Our target is dCTP deaminase from Balneolaceae.

Target sequence: MSLLPSKEILKHLSDIIHADTQQHEFNIDLTVSEVHLITGSGSLDFGGSEFHAAESVPVKPEKENPDDDYGWWKLKKGTHRLLFNESLEEIPNGIALISPHSHAQQAGLITNSRIITASEDTDQLFMNIVVPEAGCRIKENARIASLIILEG

Starting binder sequence: DRERRIAAIKILANLAEQGDPDARRSLVEMAAEDSKTLLDFAFYAAKKGSLVLLDVLEEAVRKVADQRRRNQ

A model of the two together, with the target as the first chain:
């Protein structure tokens, strides 16, 4: 069996916020935990010994009203890294796919999918986004991507 | 057999990266109809790191999900 139903995907996840809301038949929604603005350049090479991740700083969410449970990241133009609440455990004979929801693109973000294999450490799920000149706001725990697992 | 399956994936994937729409369609159909092909293609796409192949993989995954949904 290659495409996992959501009940099987859950066995590979920890720190899920609300399973009933996040589950679909063959994917699990991911929820945004942190947003970081990319502030410095990174470097890449053939062998990996000169790899340096781009520097980043966290963006603080802002509540519109004091009684709100959650705030908004009010993002300006720039490349950002989204970190998700959920953590993925090893998939020895498989891959995981982080697939952005079309709503993220409709909200003006440039997004792309990520493939994750067993050879990668997956302590923190993330994806990069590019925020356009017009900006974009993302609410704490927003569901903007889903996780799919293919397993042998 | 596995060798033939991987060879077909490589040929179709290379053509799909070059923009061949028939190769793209064939790769999606093969992967959607055979779970071993889907998984082998997923590993190949991951190894290549190609955005084009990622798009093809996502299309194949959606097709598999739709087929399973209809069969319920």
């Amino acid at each position: 069996m290659s495409l996992l139903p959501s009940k099987e995907i859950l066995k590979h996840l920890s720190d899920i916020i609300h399973a009933d809301t996040q589950q679909h038949e063959f994917n699990i929604d991911l929820t945004v935990s942190e947003v970081h603005l990319i502030t410095g350049s990174g470097s890449l090479d053939f062998g990996g010994s000169e790899f340096h991740a781009a520097e980043s700083v966290p963006v603080k969410p802002e509540k519109e009203n004091p009684d709100d449970d959650y705030g908004w990241w009010k993002l300006k133009k720039g490349t950002h890294r989204l970190l998700f609440n959920e953590s993925l455990e090893e998939i020895p004979n498989g891959i995981a796919l982080i697939s952005p929801h079309s709503h993220a693109q409709q909200a003006g973000l440039i997004t792309n999918s990520r493939i994750i294999t067993a050879s990668e450490d997956t302590d923190q799920l993330f994806m990069n986004i590019v925020v356009p000149e017009a900006g974009c706001r993302i609410k704490e725990n927003a569901r903007i991507a889903s996780l799919i697992i293919l397993e042998g | 057999d596995r060798e033939r399956r991987i060879a077909a994936i490589k040929i179709l994937a290379n053509l799909a990266e070059q923009g061949d729409p028939d190769a793209r369609r064939s790769l999606v159909e093969m992967a959607a109809e055979d779970s071993k092909t889907l998984l082998d293609f997923a590993f190949y796409a991951a190894k290549k790191g190609s955005l084009v192949l990622l798009d093809v993989l996502e299309e194949a995954v959606r097709k598999v999900a739709d087929q399973r949904r209809r069969n319920q």

Every structure and binding effect we discuss is computed, not measured.

## Variant 1: F43A

We begin with F43A, on the binder's third helix, where the phenylalanine rests against target G94 and I95. The result is a large predicted loss. The binder can no longer be placed reliably on the target, probably because alanine's methyl group cannot cover the surface that the ring does.

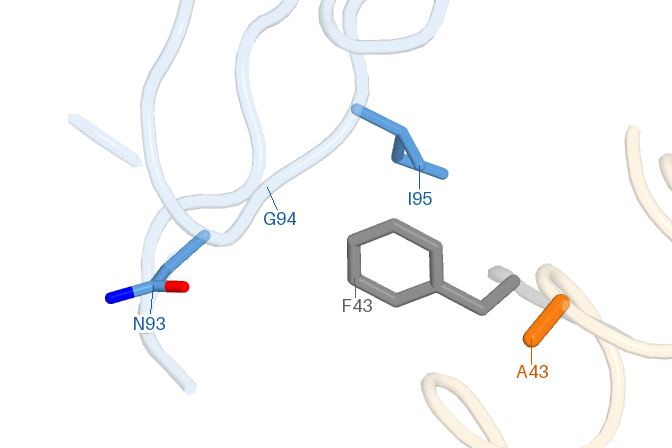
F43A beside target N93, G94 and I95, with the old side chain gray, the new one orange and target residues blue. In every panel, a dashed line is a polar contact in that particular model; some don't hold up in repeat predictions, and the text doesn't count them.

## Variant 2: S35P, F43K, L54D

Now take S35P, F43K and L54D together. Binder S35 grazes target S2, F43 covers target G94 and I95, and L54, on helix 4, meets target I115. This variant ranks far worse than the start, with no dependable bound structure. Charges at two nonpolar contacts are a plausible cause, though the proline could also contribute.

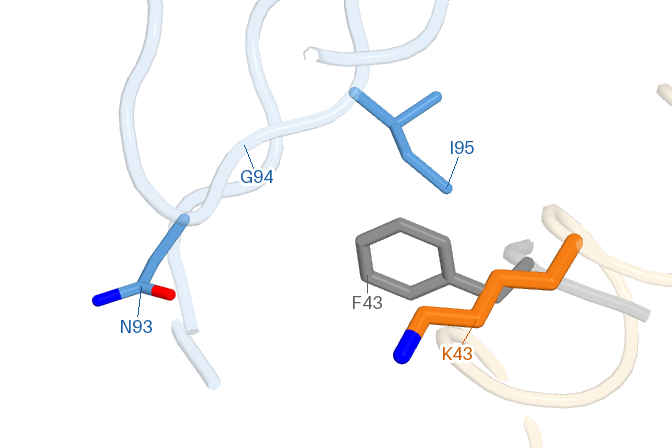
F43K near target N93, G94 and I95.

## Variant 3: R68P

R68P replaces a helix 4 arginine that lies against target L3 and F26 and hydrogen-bonds to the L3 backbone. Predicted affinity is far lower, and the binder's placement becomes uncertain. Proline lacks arginine's reach and may also distort the helix.

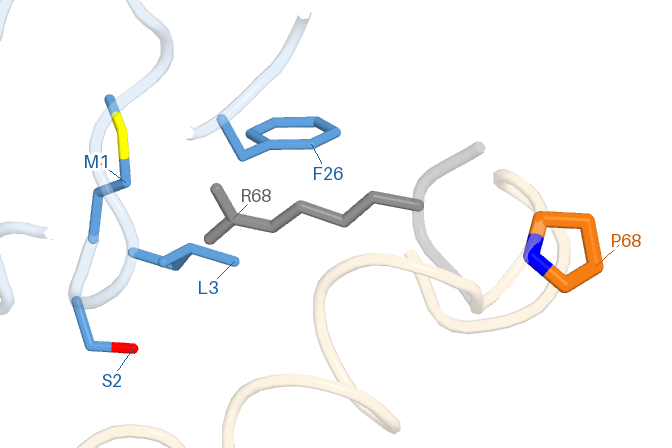
R68P, overlaid on the earlier design's pose, with target M1, S2, L3 and F26.

## Variant 4: S35Y

With S35Y, we enlarge a helix 3 residue that only brushes target S2. The predicted effect is about neutral, so we keep serine. The tyrosine contacts target M1 and S2 and hydrogen-bonds to the backbones of target S2 and E151. Elsewhere, binder A65 gains target F26, while binder L39 loses target L150. These changes may simply offset one another.

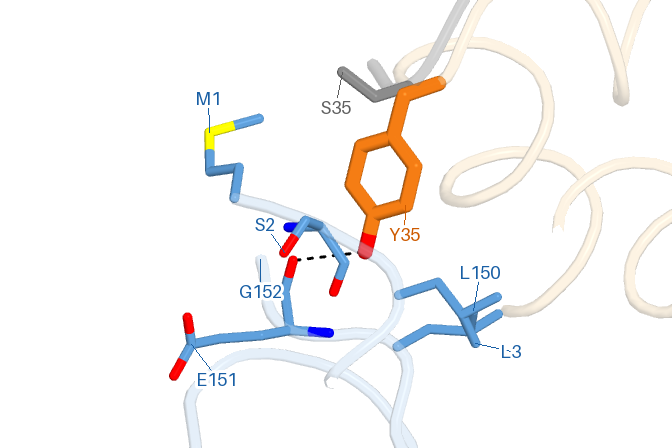
S35Y among target M1, S2, L150 and E151.

## Variant 5: L39F

One turn along, L39F changes a leucine that sits against target L150. We get a large predicted loss and no trustworthy arrangement of the complex. Both side chains are hydrophobic, so the trouble is probably the ring's size or shape.

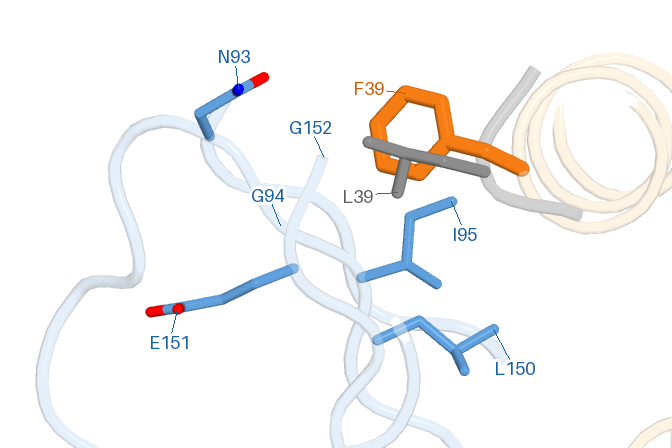
L39F near target I95, L150 and E151.

## Variant 6: R68Q

R68Q returns us to the arginine that touches target L3 and F26. The variant ranks worse, and how it docks is unclear. Glutamine is comfortable in a helix, which suggests that the arginine side chain itself contributes, perhaps through its longer packing surface.

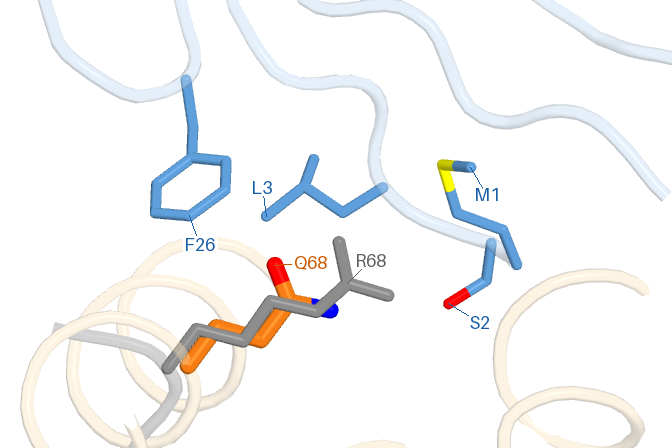
R68Q beside target M1, S2, L3 and F26.

## Variant 7: L54I

Next is L54I, at the helix 4 leucine that contacts target I115. Predicted affinity is far higher, and this becomes the running best. Isoleucine keeps the same partner, while binder V61 picks up target L3. Branching closer to the backbone may seat the helix more snugly, although the contacts hardly explain so large an effect.

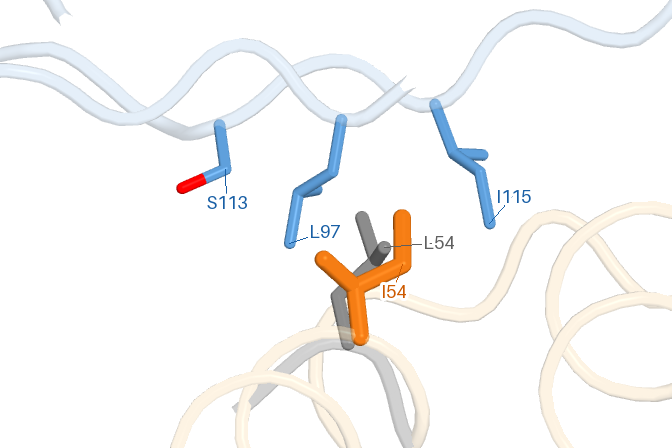
L54I with target L97, S113 and I115.

## Variant 8: L57M, A65I, Q72G

Carrying I54 forward, we add L57M, A65I and Q72G. On helix 4, L57 skims target I115 and L150, and A65 rests on target F26; the binder's terminal Q72 grazes target E25 and F26. The predicted effect is negative.

Yet M57 now reaches target I95, L97 and I115, and I65 adds target L3. G72 makes no lasting contact, and binder V61 loses target L150. The added packing may come with strain, but we cannot separate the edits here.

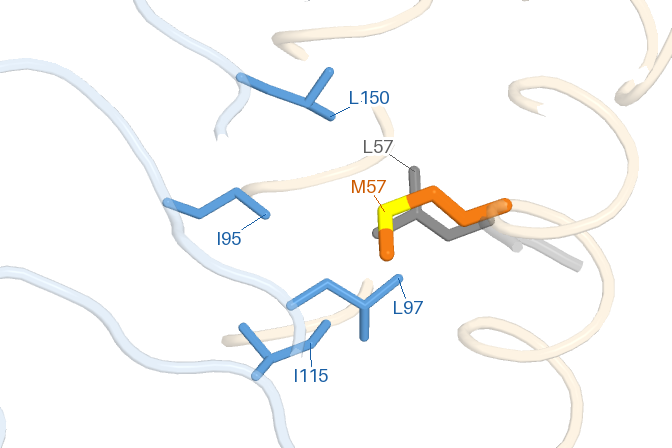
L57M among target I95, L97, I115 and L150.

## Variant 9: A65I

What about A65I alone, at the alanine facing target F26? It ranks about level with the running best and is not kept. Again I65 touches target L3 and F26, and binder V61 loses target L150. The previous loss therefore probably involves L57M, Q72G or the combination.

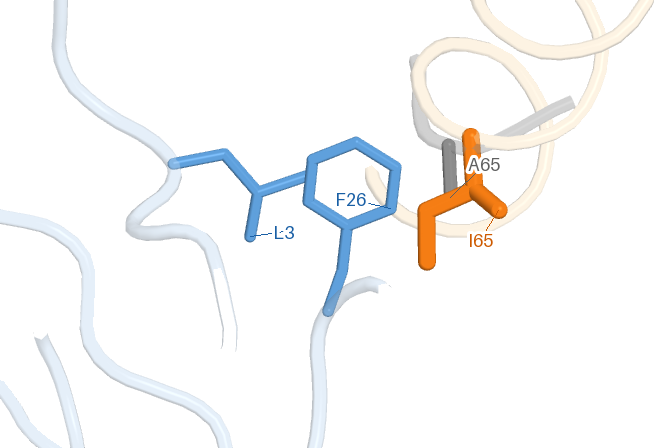
A65I beside target L3 and F26.

## Variant 10: V64F

V64F puts a ring where a helix 4 valine meets target L3. The predicted loss is large. Phenylalanine still touches L3, while binder V61 parts from target L150. That separation is tolerated with A65I, so crowding by the ring is the likelier explanation.

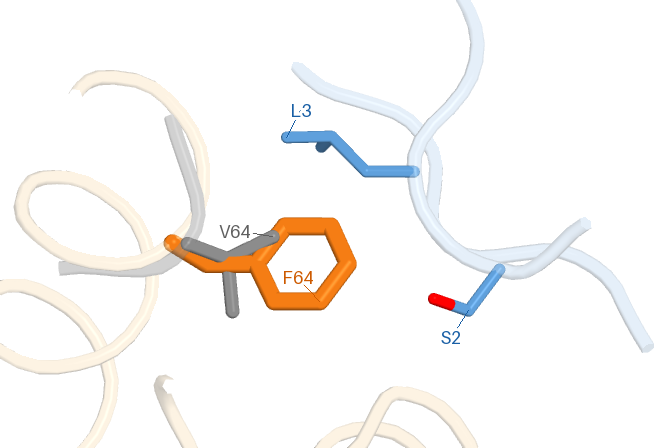
V64F next to target S2 and L3.

## Variant 11: S35Q, F43N, A46Y

On helix 3, we combine S35Q, F43N and A46Y. S35 lightly touches target M1 and S2, F43 lies over target G94 and I95, and A46 meets target I115. The variant ranks far worse, leaving no reliable picture of the complex. Losing the F43 ring fits the earlier results, though a bulky tyrosine against I115 could hurt too.

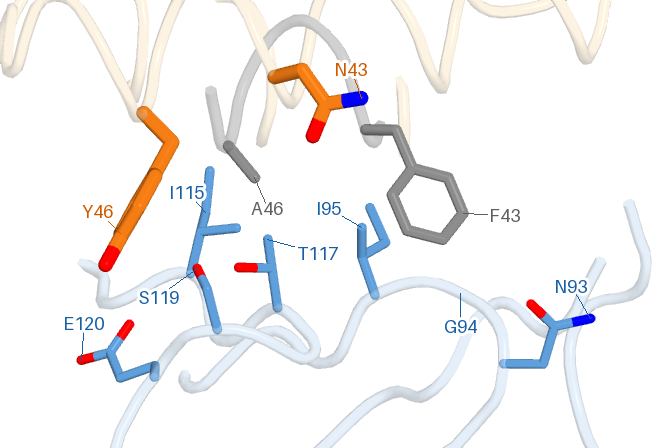
A46Y and F43N near target G94, I95, I115 and T117.

## Variant 12: V64W

V64W brings us back to the valine against target L3. Predicted affinity is much lower, and the binding geometry is unresolved. Taken with V64F, this suggests too little room for an aromatic side chain.

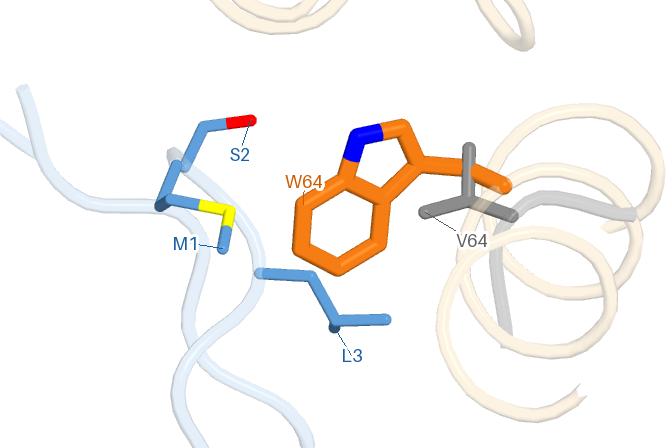
V64W, overlaid on the earlier design's pose, with target M1, S2 and L3.

## Variant 13: A42G

A42G removes a helix 3 methyl group that contacts target I95. We see a predicted gain, and G42 joins I54 in the running best. Glycine only skims target I95 and I115; binder S35 gains a backbone hydrogen bond to target S2, and binder V61 loses target L150. Glycine usually costs helix stability, but here the freed space may let the helix settle more favorably.

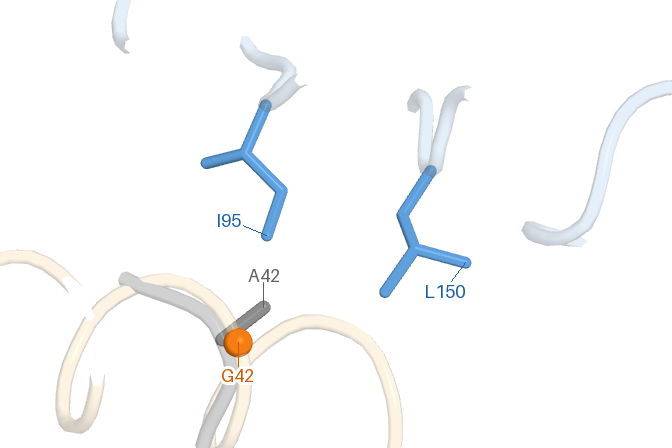
A42G beside target I95 and L150.

## Variant 14: I6L

I6L takes us to helix 1, where the isoleucine has no persistent target contact. Predicted affinity is essentially unchanged, and the edit is dropped. Leucine has no steady partner either, which presumably explains the indifference.

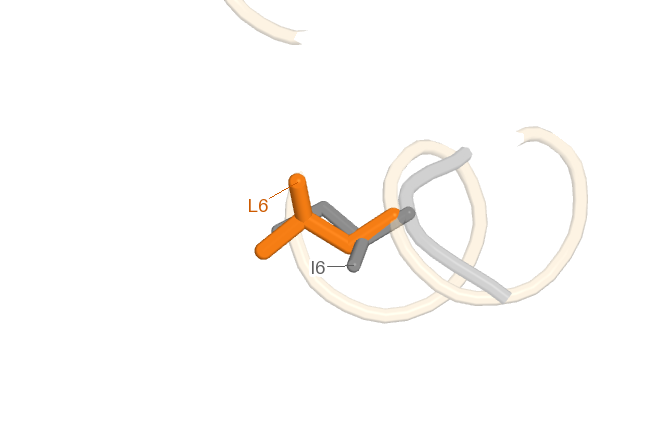
I6L, with no target residue near enough to draw.

## Variant 15: F43Y, E58R, Q72R

Now consider F43Y, E58R and Q72R. F43 covers target N93, G94 and I95, and Q72 brushes target E25. E58, on helix 4, leans on target L97 and hydrogen-bonds to target S99 and S113. The predicted effect is strongly negative, with no convincing placement. Arginine cannot accept hydrogen bonds as glutamate does, making E58R a suspect, but the other edits may share the blame.

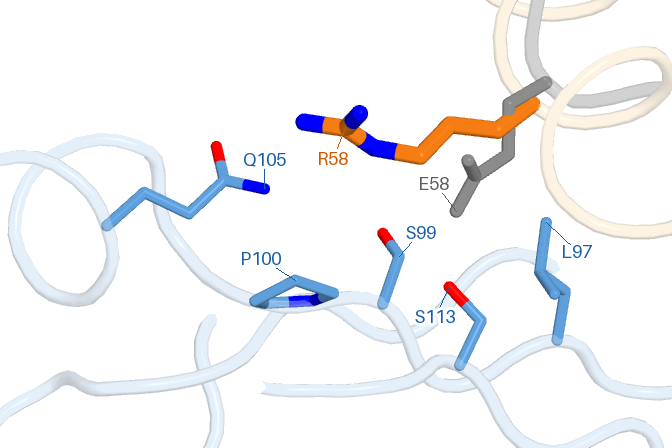
E58R among target L97, S99, Q105 and S113.

## Variant 16: L38A

L38A shortens a helix 3 leucine lying against target L150. It ranks far worse. Alanine loses steady contact, binder S35 loses its bond to target S2, and binder F43 trades target N93 and G94 for T117, although binder V61 regains L150. The leucine seems to help position the whole helix.

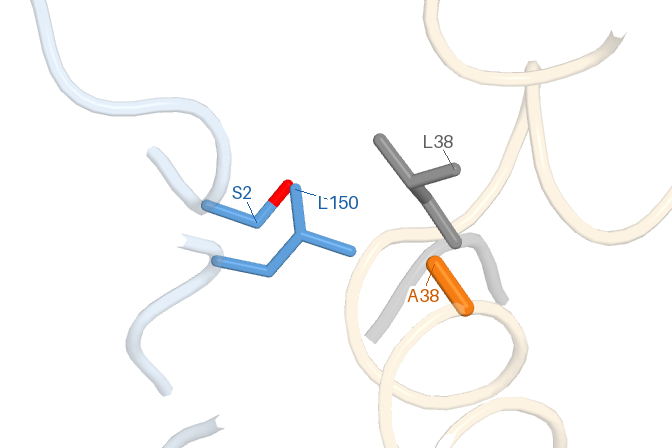
L38A with target S2 and L150.

## Variant 17: A65I, R68Y, Q72S

Here we combine A65I, R68Y and Q72S. A65 touches target F26, R68 contacts target M1 and F26 and bonds to the target's L3 backbone, and Q72 grazes target E25. Predicted affinity is higher, so all three edits enter the running best.

I65 spans target L3 and F26, Y68 lies against target M1, E25 and F26, and S72 has no steady partner. Binder S35 gains target M1, and binder F43 gains target T117. Binder V64 loses target L3, while binder R69 stops packing against target E25 but keeps their salt bridge. The tyrosine ring may suit this patch, especially as A65I alone is neutral earlier, but no variant isolates it.

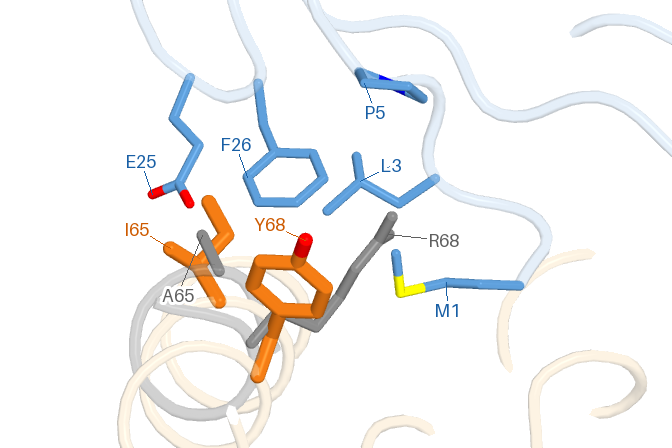
R68Y and A65I with target M1, L3, E25 and F26.

## What this target wants

The best design overall carries A42G, L54I, A65I, R68Y and Q72S. It shows a large predicted gain over the start, with a confidently modelled interface.

Final binder sequence: DRERRIAAIKILANLAEQGDPDARRSLVEMAAEDSKTLLDFGFYAAKKGSLVLIDVLEEAVRKVIDQYRRNS

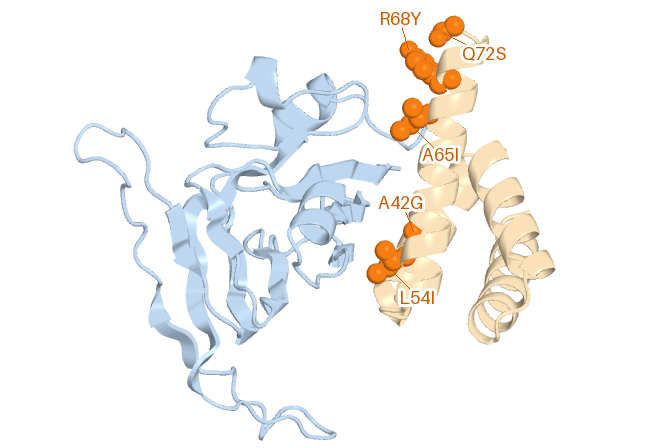
The final complex, with the target pale blue, the binder pale orange and side chains that differ from the start as orange spheres.

The predictions favor a closely fitted, mostly hydrophobic face on two binder helices. On helix 3, that means leucines at 38 and 39 against target L150, phenylalanine at 43 over target G94 and I95, and glycine at 42. On helix 4, they favor isoleucine at 54 against target I115 and a compact valine at 64. Binder I65 and Y68, around target F26, are favored as a set with S72.

Polar contacts persist alongside this packing: binder E58 with target S99 and S113, and binder R69 with target E25, though neither is tested alone.

The predictions argue against trimming binder L38 or F43 to alanine, placing aromatic rings at 39 or 64, and putting proline or glutamine at 68. Across these variants, side-chain fit appears to matter more than added bulk or extra contacts.